The target is a phosphatidylglycerol/phosphatidylinositol transfer protein from the fungal group Mucoromycotina. The site of interest is a patch of beta strands and a neighboring proline-rich loop, with a few charged residues around the rim.

The target sequence is: MRLWVVLALVAYASALPVQDFFGGTIQSESITICGTEDDLLSIEHINLYPDPPVKGETLSVDFKGYLKETVEEGAYVDVLVKYGVVKILQKRFDLCEQAGQVNKSCPVEKGDFTIDKDVDLPKEIPPGRYTVNARVMTKDNEQITCINGLVNFPR

The starting design is a helical minibinder of 74 residues: SNDELMAEAEEMMRRVEKKNGKDPSNPKVFMAHIMGEIARKLYARWKASGDKKGEEELEEILRSYIRFLRRLLQ

The binder's second and third helices face Y83, V86, I88 and L89 on the target's strands, along with its loop from P122 to P127. Below, numbered positions always belong to the binder, while names like Y83 belong to the target unless stated otherwise. Every structure, and every gain, loss or tie, is a computational estimate and not a measurement. Each mutant is compared with the parent sequence, meaning the best design up to that point.

The first mutant combines F to D at position 30, I to R at position 38 and E to D at position 57. The phenylalanine touches R2, V5 and L89, the isoleucine sits among Y83, I88 and Y130, and the glutamate grazes Y83. The predicted effect is a large impairment. No reliable pose emerges, plausibly because charges replace two hydrophobic contacts.

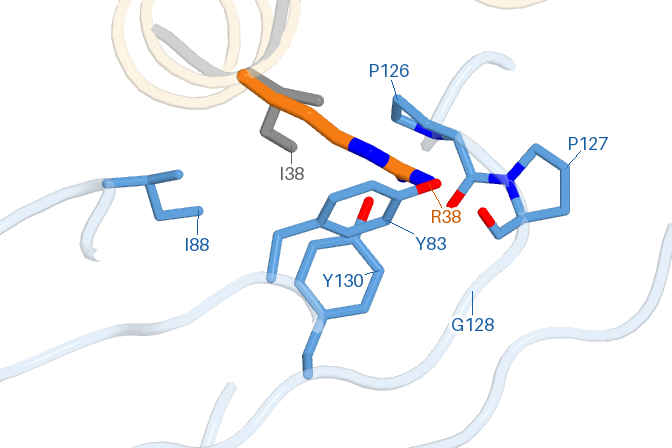
I to R at position 38, overlaid on the parent's pose near Y83, I88 and Y130, with the old side chain gray, the new one orange and target residues blue. Only one of the repeated predictions is pictured each time, with dashes for its possible hydrogen bonds; the text goes by what most predictions agree on, which may be fewer bonds.

Next comes F to I at position 30 alone, replacing the ring that meets R2, V5 and L89. This mutant is expected to bind about as well as the parent sequence, which stays in place. Isoleucine makes no lasting contact, so the ring's contacts seem to count for little.

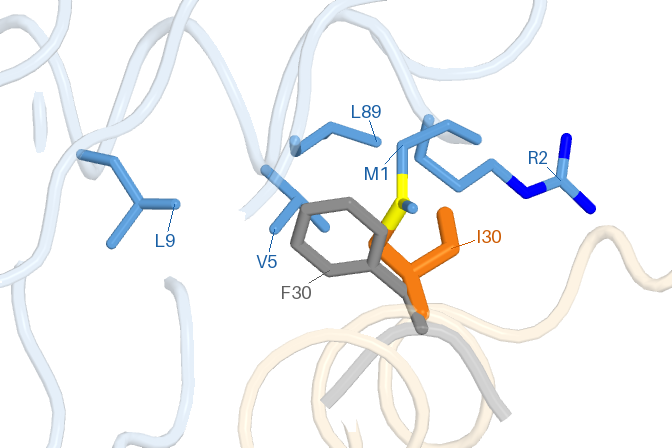
F to I at position 30, with the target's R2, V5 and L89.

S to E at position 25 is paired with M to V at position 31. The serine, in a binder loop, touches M1, and the methionine reaches from helix 2 to P122 and I125. In the model, the pair underperforms the parent sequence. Glutamate forms a salt bridge with R2, while valine keeps only P122. The shorter, branched side chain may fit less well, though either mutation could be responsible.

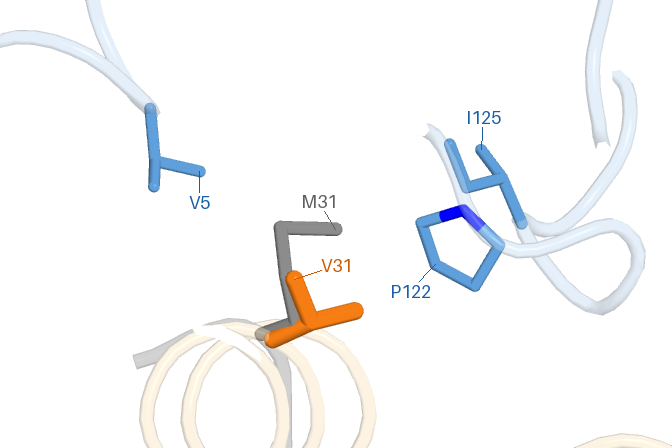
M to V at position 31, with the target's V5, P122 and I125.

L to F at position 42 enlarges a helix 2 residue that leans on Y83. The prediction is essentially no change in affinity. Phenylalanine still meets Y83, while the binder's I61 loses touch with P126, and the ring appears to offer no net advantage.

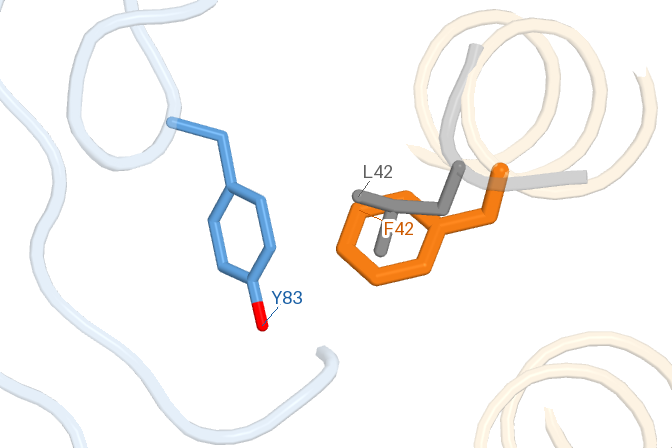
L to F at position 42, beside the target's Y83.

I to L at position 38 reshapes the helix 2 side chain lodged against Y83, I88 and Y130. The computed result is a large improvement, and this mutant becomes the parent sequence. Leucine keeps Y83 and I88 and trades Y130 for P126. Elsewhere, the binder's K41 gains a hydrogen bond to the K87 backbone, its E57 gains one to Y83, and its E60 reaches P127, although its M31 lets go of I125. Moving the branch one carbon outward probably lets both helices settle more closely.

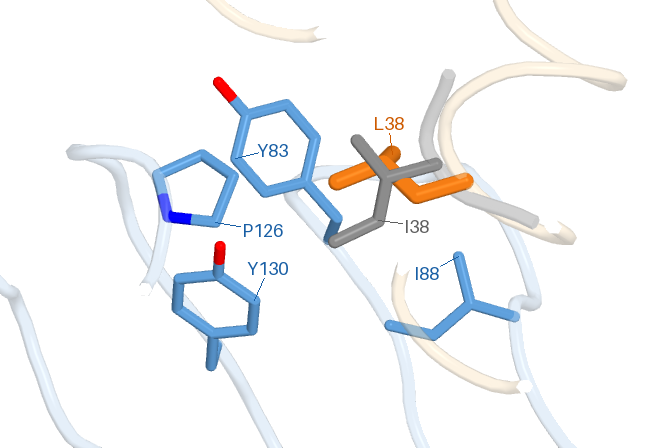
I to L at position 38, among the target's Y83, I88, P126 and Y130.

F to S at position 30 comes with R to N at position 71. The phenylalanine now rests on L89 and F93, and the arginine, on helix 3, forms a salt bridge with E124 close to the like-charged K123. The mutant is expected to fall short of the parent sequence. Serine finds no steady partner, asparagine hydrogen bonds to E124, and the binder's I34 loses I88. Since the ring was dispensable earlier, the missing salt bridge is a reasonable suspect.

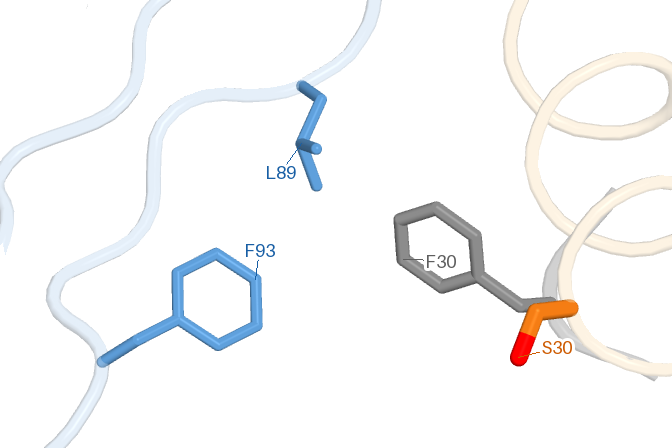
F to S at position 30, with the target's L89 and F93.

Three mutations fall on helix 3: E to Q at position 57, I to T at position 61 and F to R at position 68. The glutamate hydrogen bonds to Y83, the isoleucine touches Y83 and P126, and the phenylalanine covers P122 and E124. The modelled binder does far worse than the parent sequence. It cannot be placed with confidence, perhaps because the helix loses too much nonpolar surface.

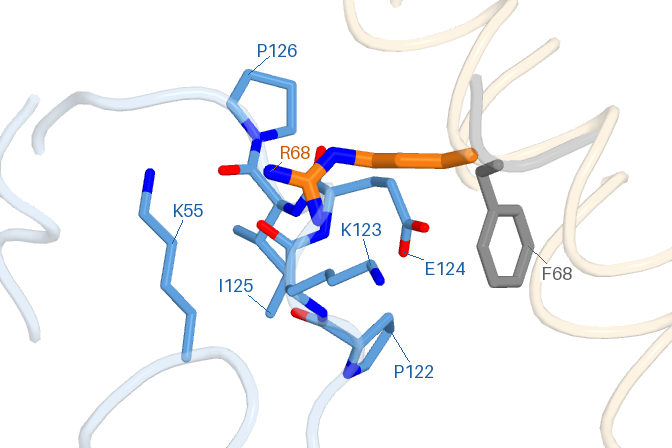
F to R at position 68, overlaid on the parent's pose beside the target loop from P122 to P126.

F to R at position 68 returns, this time with E to V at position 37. The ring lies on P122 and E124, and the glutamate against I88. The prediction is a large loss of affinity. Valine keeps I88, while arginine forms a salt bridge with E124 but leaves P122. The binder's M35 also shifts from I125 to P126, and its R45 loses V86. A charge pair seems a poor substitute for a ring against proline, though the valine may share the blame.

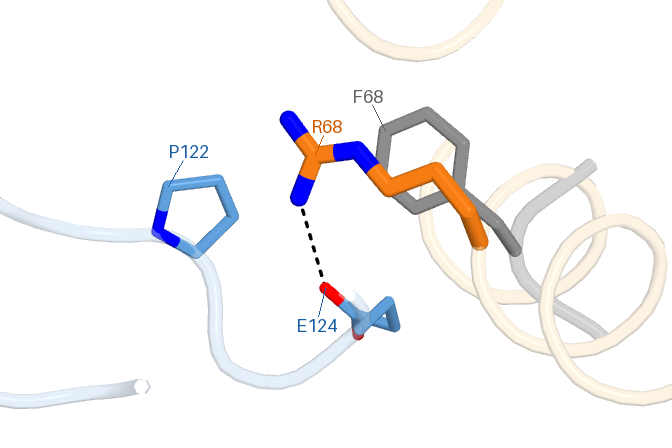
F to R at position 68, with the target's P122 and E124.

L to M at position 38 is combined with K to D at position 41. The leucine contacts Y83, I88 and P126, and the lysine lies along V86 while bonding to the K87 backbone. A severe impairment is predicted, with no dependable pose. Aspartate cannot donate a side-chain hydrogen bond as lysine can, and flexible methionine may fill the leucine's space less snugly.

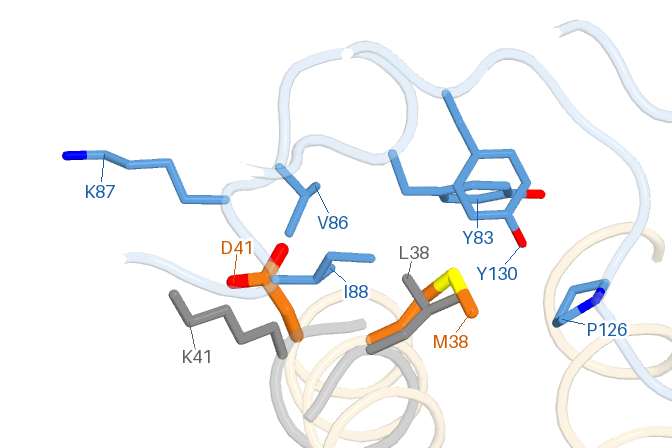
L to M at position 38 and K to D at position 41, with the target's Y83, V86, K87, I88 and P126.

Another helix 3 mutant carries S to V at position 64, R to N at position 67 and R to W at position 71. The serine skims E124 and P126, the first arginine skims E124, and the second forms the salt bridge to it. Binding is expected to be weaker than for the parent sequence. Valine nestles against E124, I125 and P126, asparagine stays marginal, and tryptophan holds no contact. The binder's M31 and F68 both lose P122, which, together with the broken salt bridge, probably outweighs the new packing.

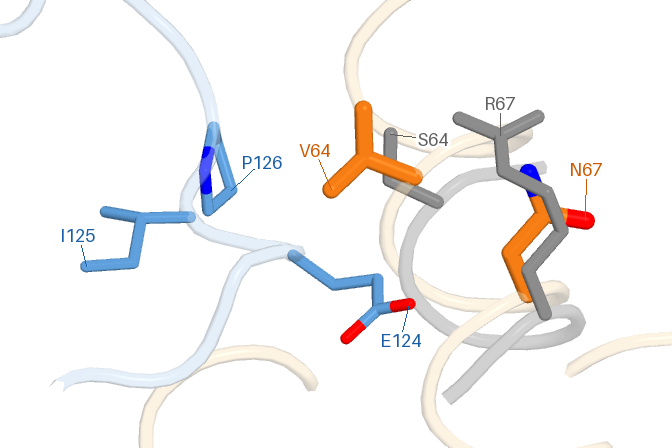
S to V at position 64 and R to N at position 67, with the target's E124, I125 and P126.

M to Q at position 31 and S to D at position 64 alter a methionine resting on P122 and the serine near E124 and P126. In the model, this binder trails the parent sequence. Glutamine keeps P122 and adds a hydrogen bond to the D120 backbone, but the binder's M35 loses I125 and its E60 loses P127. Aspartate lands against E124, where like charges may repel.

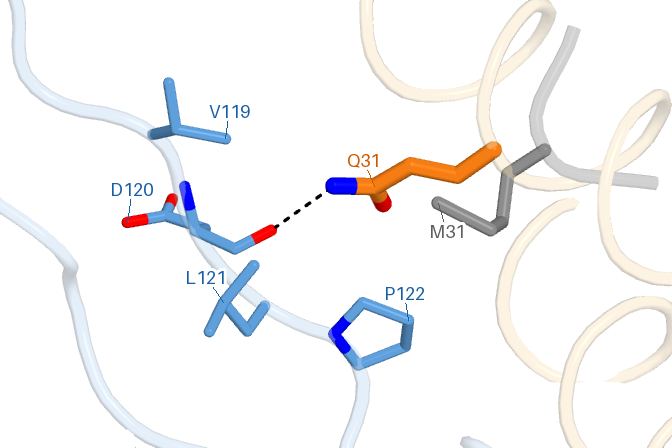
M to Q at position 31, beside the target's V119 through P122.

L to K at position 42 puts a charge where leucine touches Y83. Predicted affinity is about the same, and the mutation is not carried forward here. Lysine still lies against Y83, presumably using its hydrocarbon stem as leucine would, while the binder's R45 slips off V86.

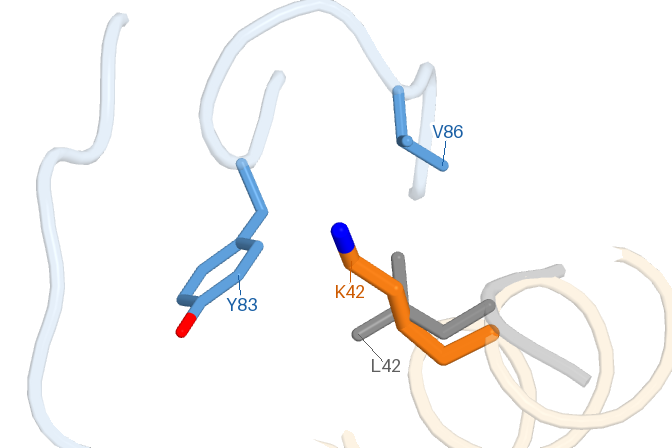
L to K at position 42, with the target's Y83 and V86.

I to E at position 34 changes a helix 2 residue seated on I88 and L89. The computed effect is a large impairment. Glutamate retains only L89, and the binder's M35 loses I125. These nonpolar strand residues likely offer a carboxylate nothing in return for the water it sheds.

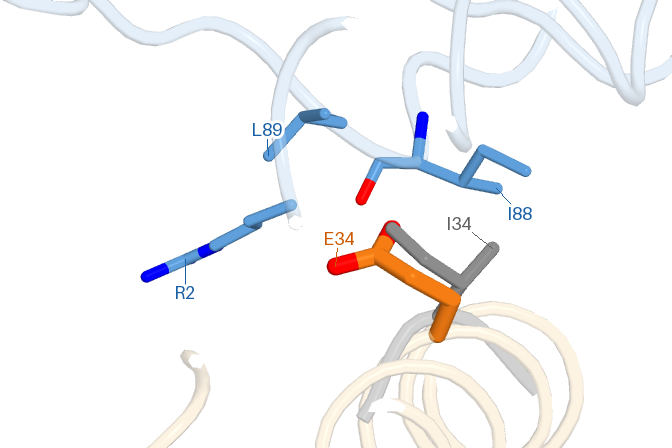
I to E at position 34, with the target's R2, I88 and L89.

Along the same helix come M to L at position 35, E to I at position 37 and K to A at position 41. The methionine spans P122, E124 and I125, the glutamate touches I88, and the lysine engages V86 and the K87 backbone. The mutant is expected to bind far less well than the parent sequence. Leucine reaches only P126, isoleucine keeps I88, alanine hardly meets V86, and the binder's I34 loses I88. Giving up both the loop coverage and the backbone hydrogen bond is the likely cost.

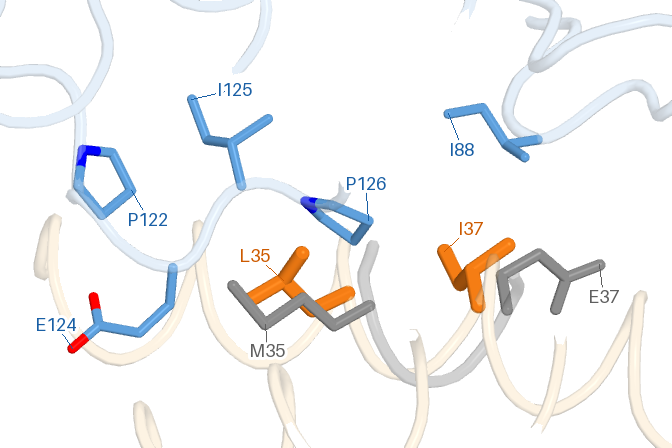
M to L at position 35 and E to I at position 37, with the target's I88, P122, E124, I125 and P126.

L to E at position 38 replaces the leucine between Y83, I88 and P126. The modelled binder underperforms the parent sequence by a wide margin. It has no trustworthy pose, and because this is a lone mutation, it suggests that this hydrophobic spot cannot accommodate a negative charge.

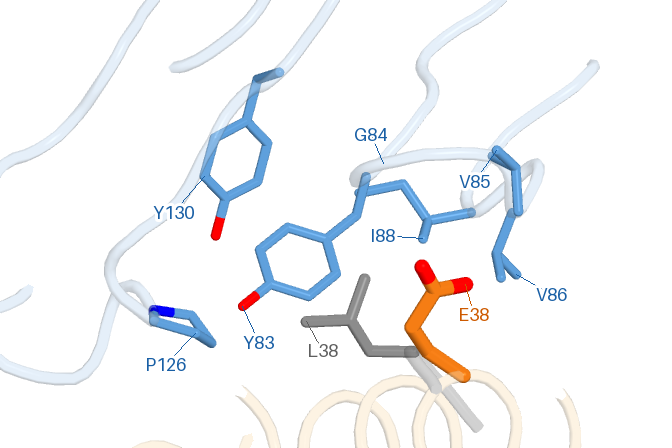
L to E at position 38, with the target's Y83, V86, I88, P126 and Y130.

I to L at position 34 is joined by F to Y at position 68. The isoleucine sits on I88 and L89, and the phenylalanine on P122 and E124. The prediction is a gain of affinity, and both mutations enter the parent sequence. Each new side chain keeps the same partners, and the binder's M35 adds P126. A subtly better fit is plausible, but the contacts don't reveal which mutation helps.

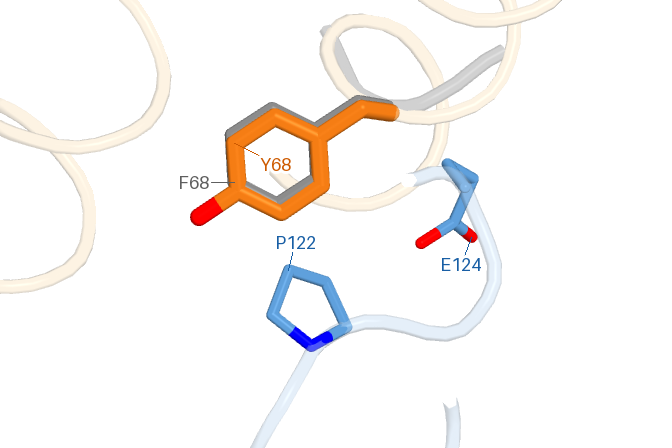
F to Y at position 68, with the target's P122 and E124.

F to L at position 30 and L to V at position 42 shrink the ring on L89 and F93 and the leucine on Y83. The model points to an impairment. Neither replacement stays in contact with the target. Position 30 lost its contacts harmlessly before, and both tolerated substitutions at position 42 kept Y83, so valine's short reach is the likelier cause.

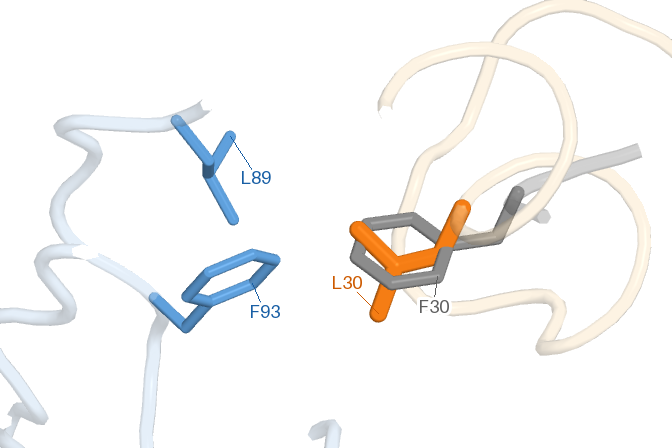
F to L at position 30, with the target's L89 and F93.

L to K at position 42 reappears alongside R to M at position 45 and S to H at position 64. In the current parent, the leucine touches Y83, the arginine on helix 2 has no stable partner, and the serine touches P126. This mutant is expected to surpass the parent sequence in binding, and it takes its place. Lysine keeps Y83, methionine settles on V86, and histidine spreads across E124, P126 and P127. As the lysine was neutral alone, the added packing at positions 45 and 64 probably explains the gain.

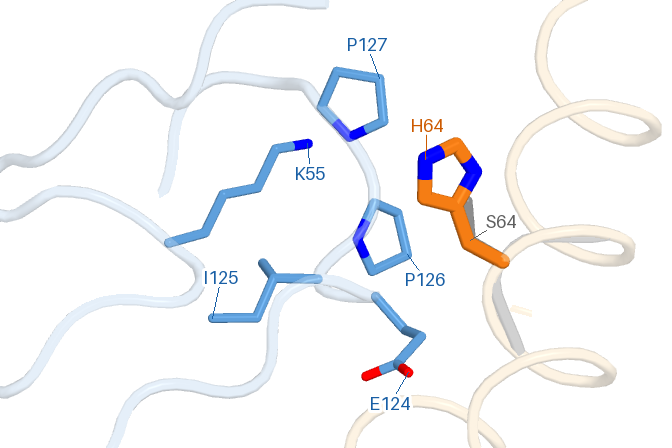
S to H at position 64, with the target's E124, P126 and P127.

L to S at position 38 comes with E to R at position 57 and E to K at position 60. The leucine contacts Y83, I88 and P126, the first glutamate hydrogen bonds to Y83, and the second touches P127 and pairs with R155. The prediction is a large loss of affinity, so the parent sequence stands. No convincing pose is found. Serine probably leaves a gap in the hydrophobic center, and lysine may repel R155.

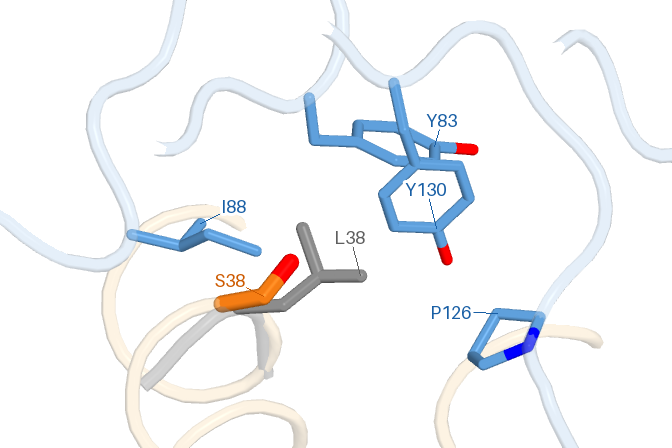
L to S at position 38, overlaid on the parent's pose among the target's Y83, I88, P126 and Y130.

The best design overall carries I to L at positions 34 and 38, L to K at position 42, R to M at position 45, S to H at position 64 and F to Y at position 68. Its interface is modelled with confidence, and it is predicted to bind far better than the starting design.

Its sequence is: SNDELMAEAEEMMRRVEKKNGKDPSNPKVFMAHLMGELARKKYAMWKASGDKKGEEELEEILRHYIRYLRRLLQ

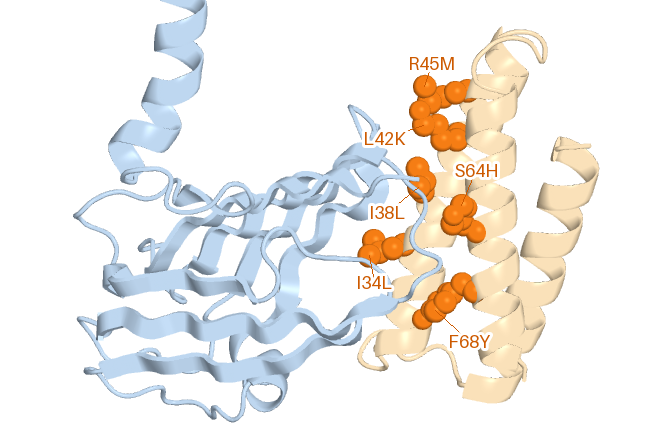
The whole final complex, with the target pale blue, the binder pale orange and the side chains that differ from the start as orange spheres.

For this target, the predictions favor a well-fitted hydrophobic center. The clearest preference is leucine at position 38, against Y83, I88 and P126, supported by leucine or isoleucine at position 34 against I88. Position 42 accepts varied side chains provided they reach Y83, and position 30 can do without its ring.

The remaining preferences come from combined mutations and are less certain. The target's loop appears best covered by methionines at positions 31 and 35, isoleucine at 61, histidine at 64 and an aromatic ring at 68, while methionine at 45 covers V86 on the strands. Around the rim, the favored designs keep lysine at 41 for the K87 backbone, glutamates at 57 and 60 for Y83 and R155, and arginine at 71 for E124. The predictions argue against charges at positions 34, 38 and 68, an acid next to E124, and shorter side chains that lose their hold on the loop or on Y83.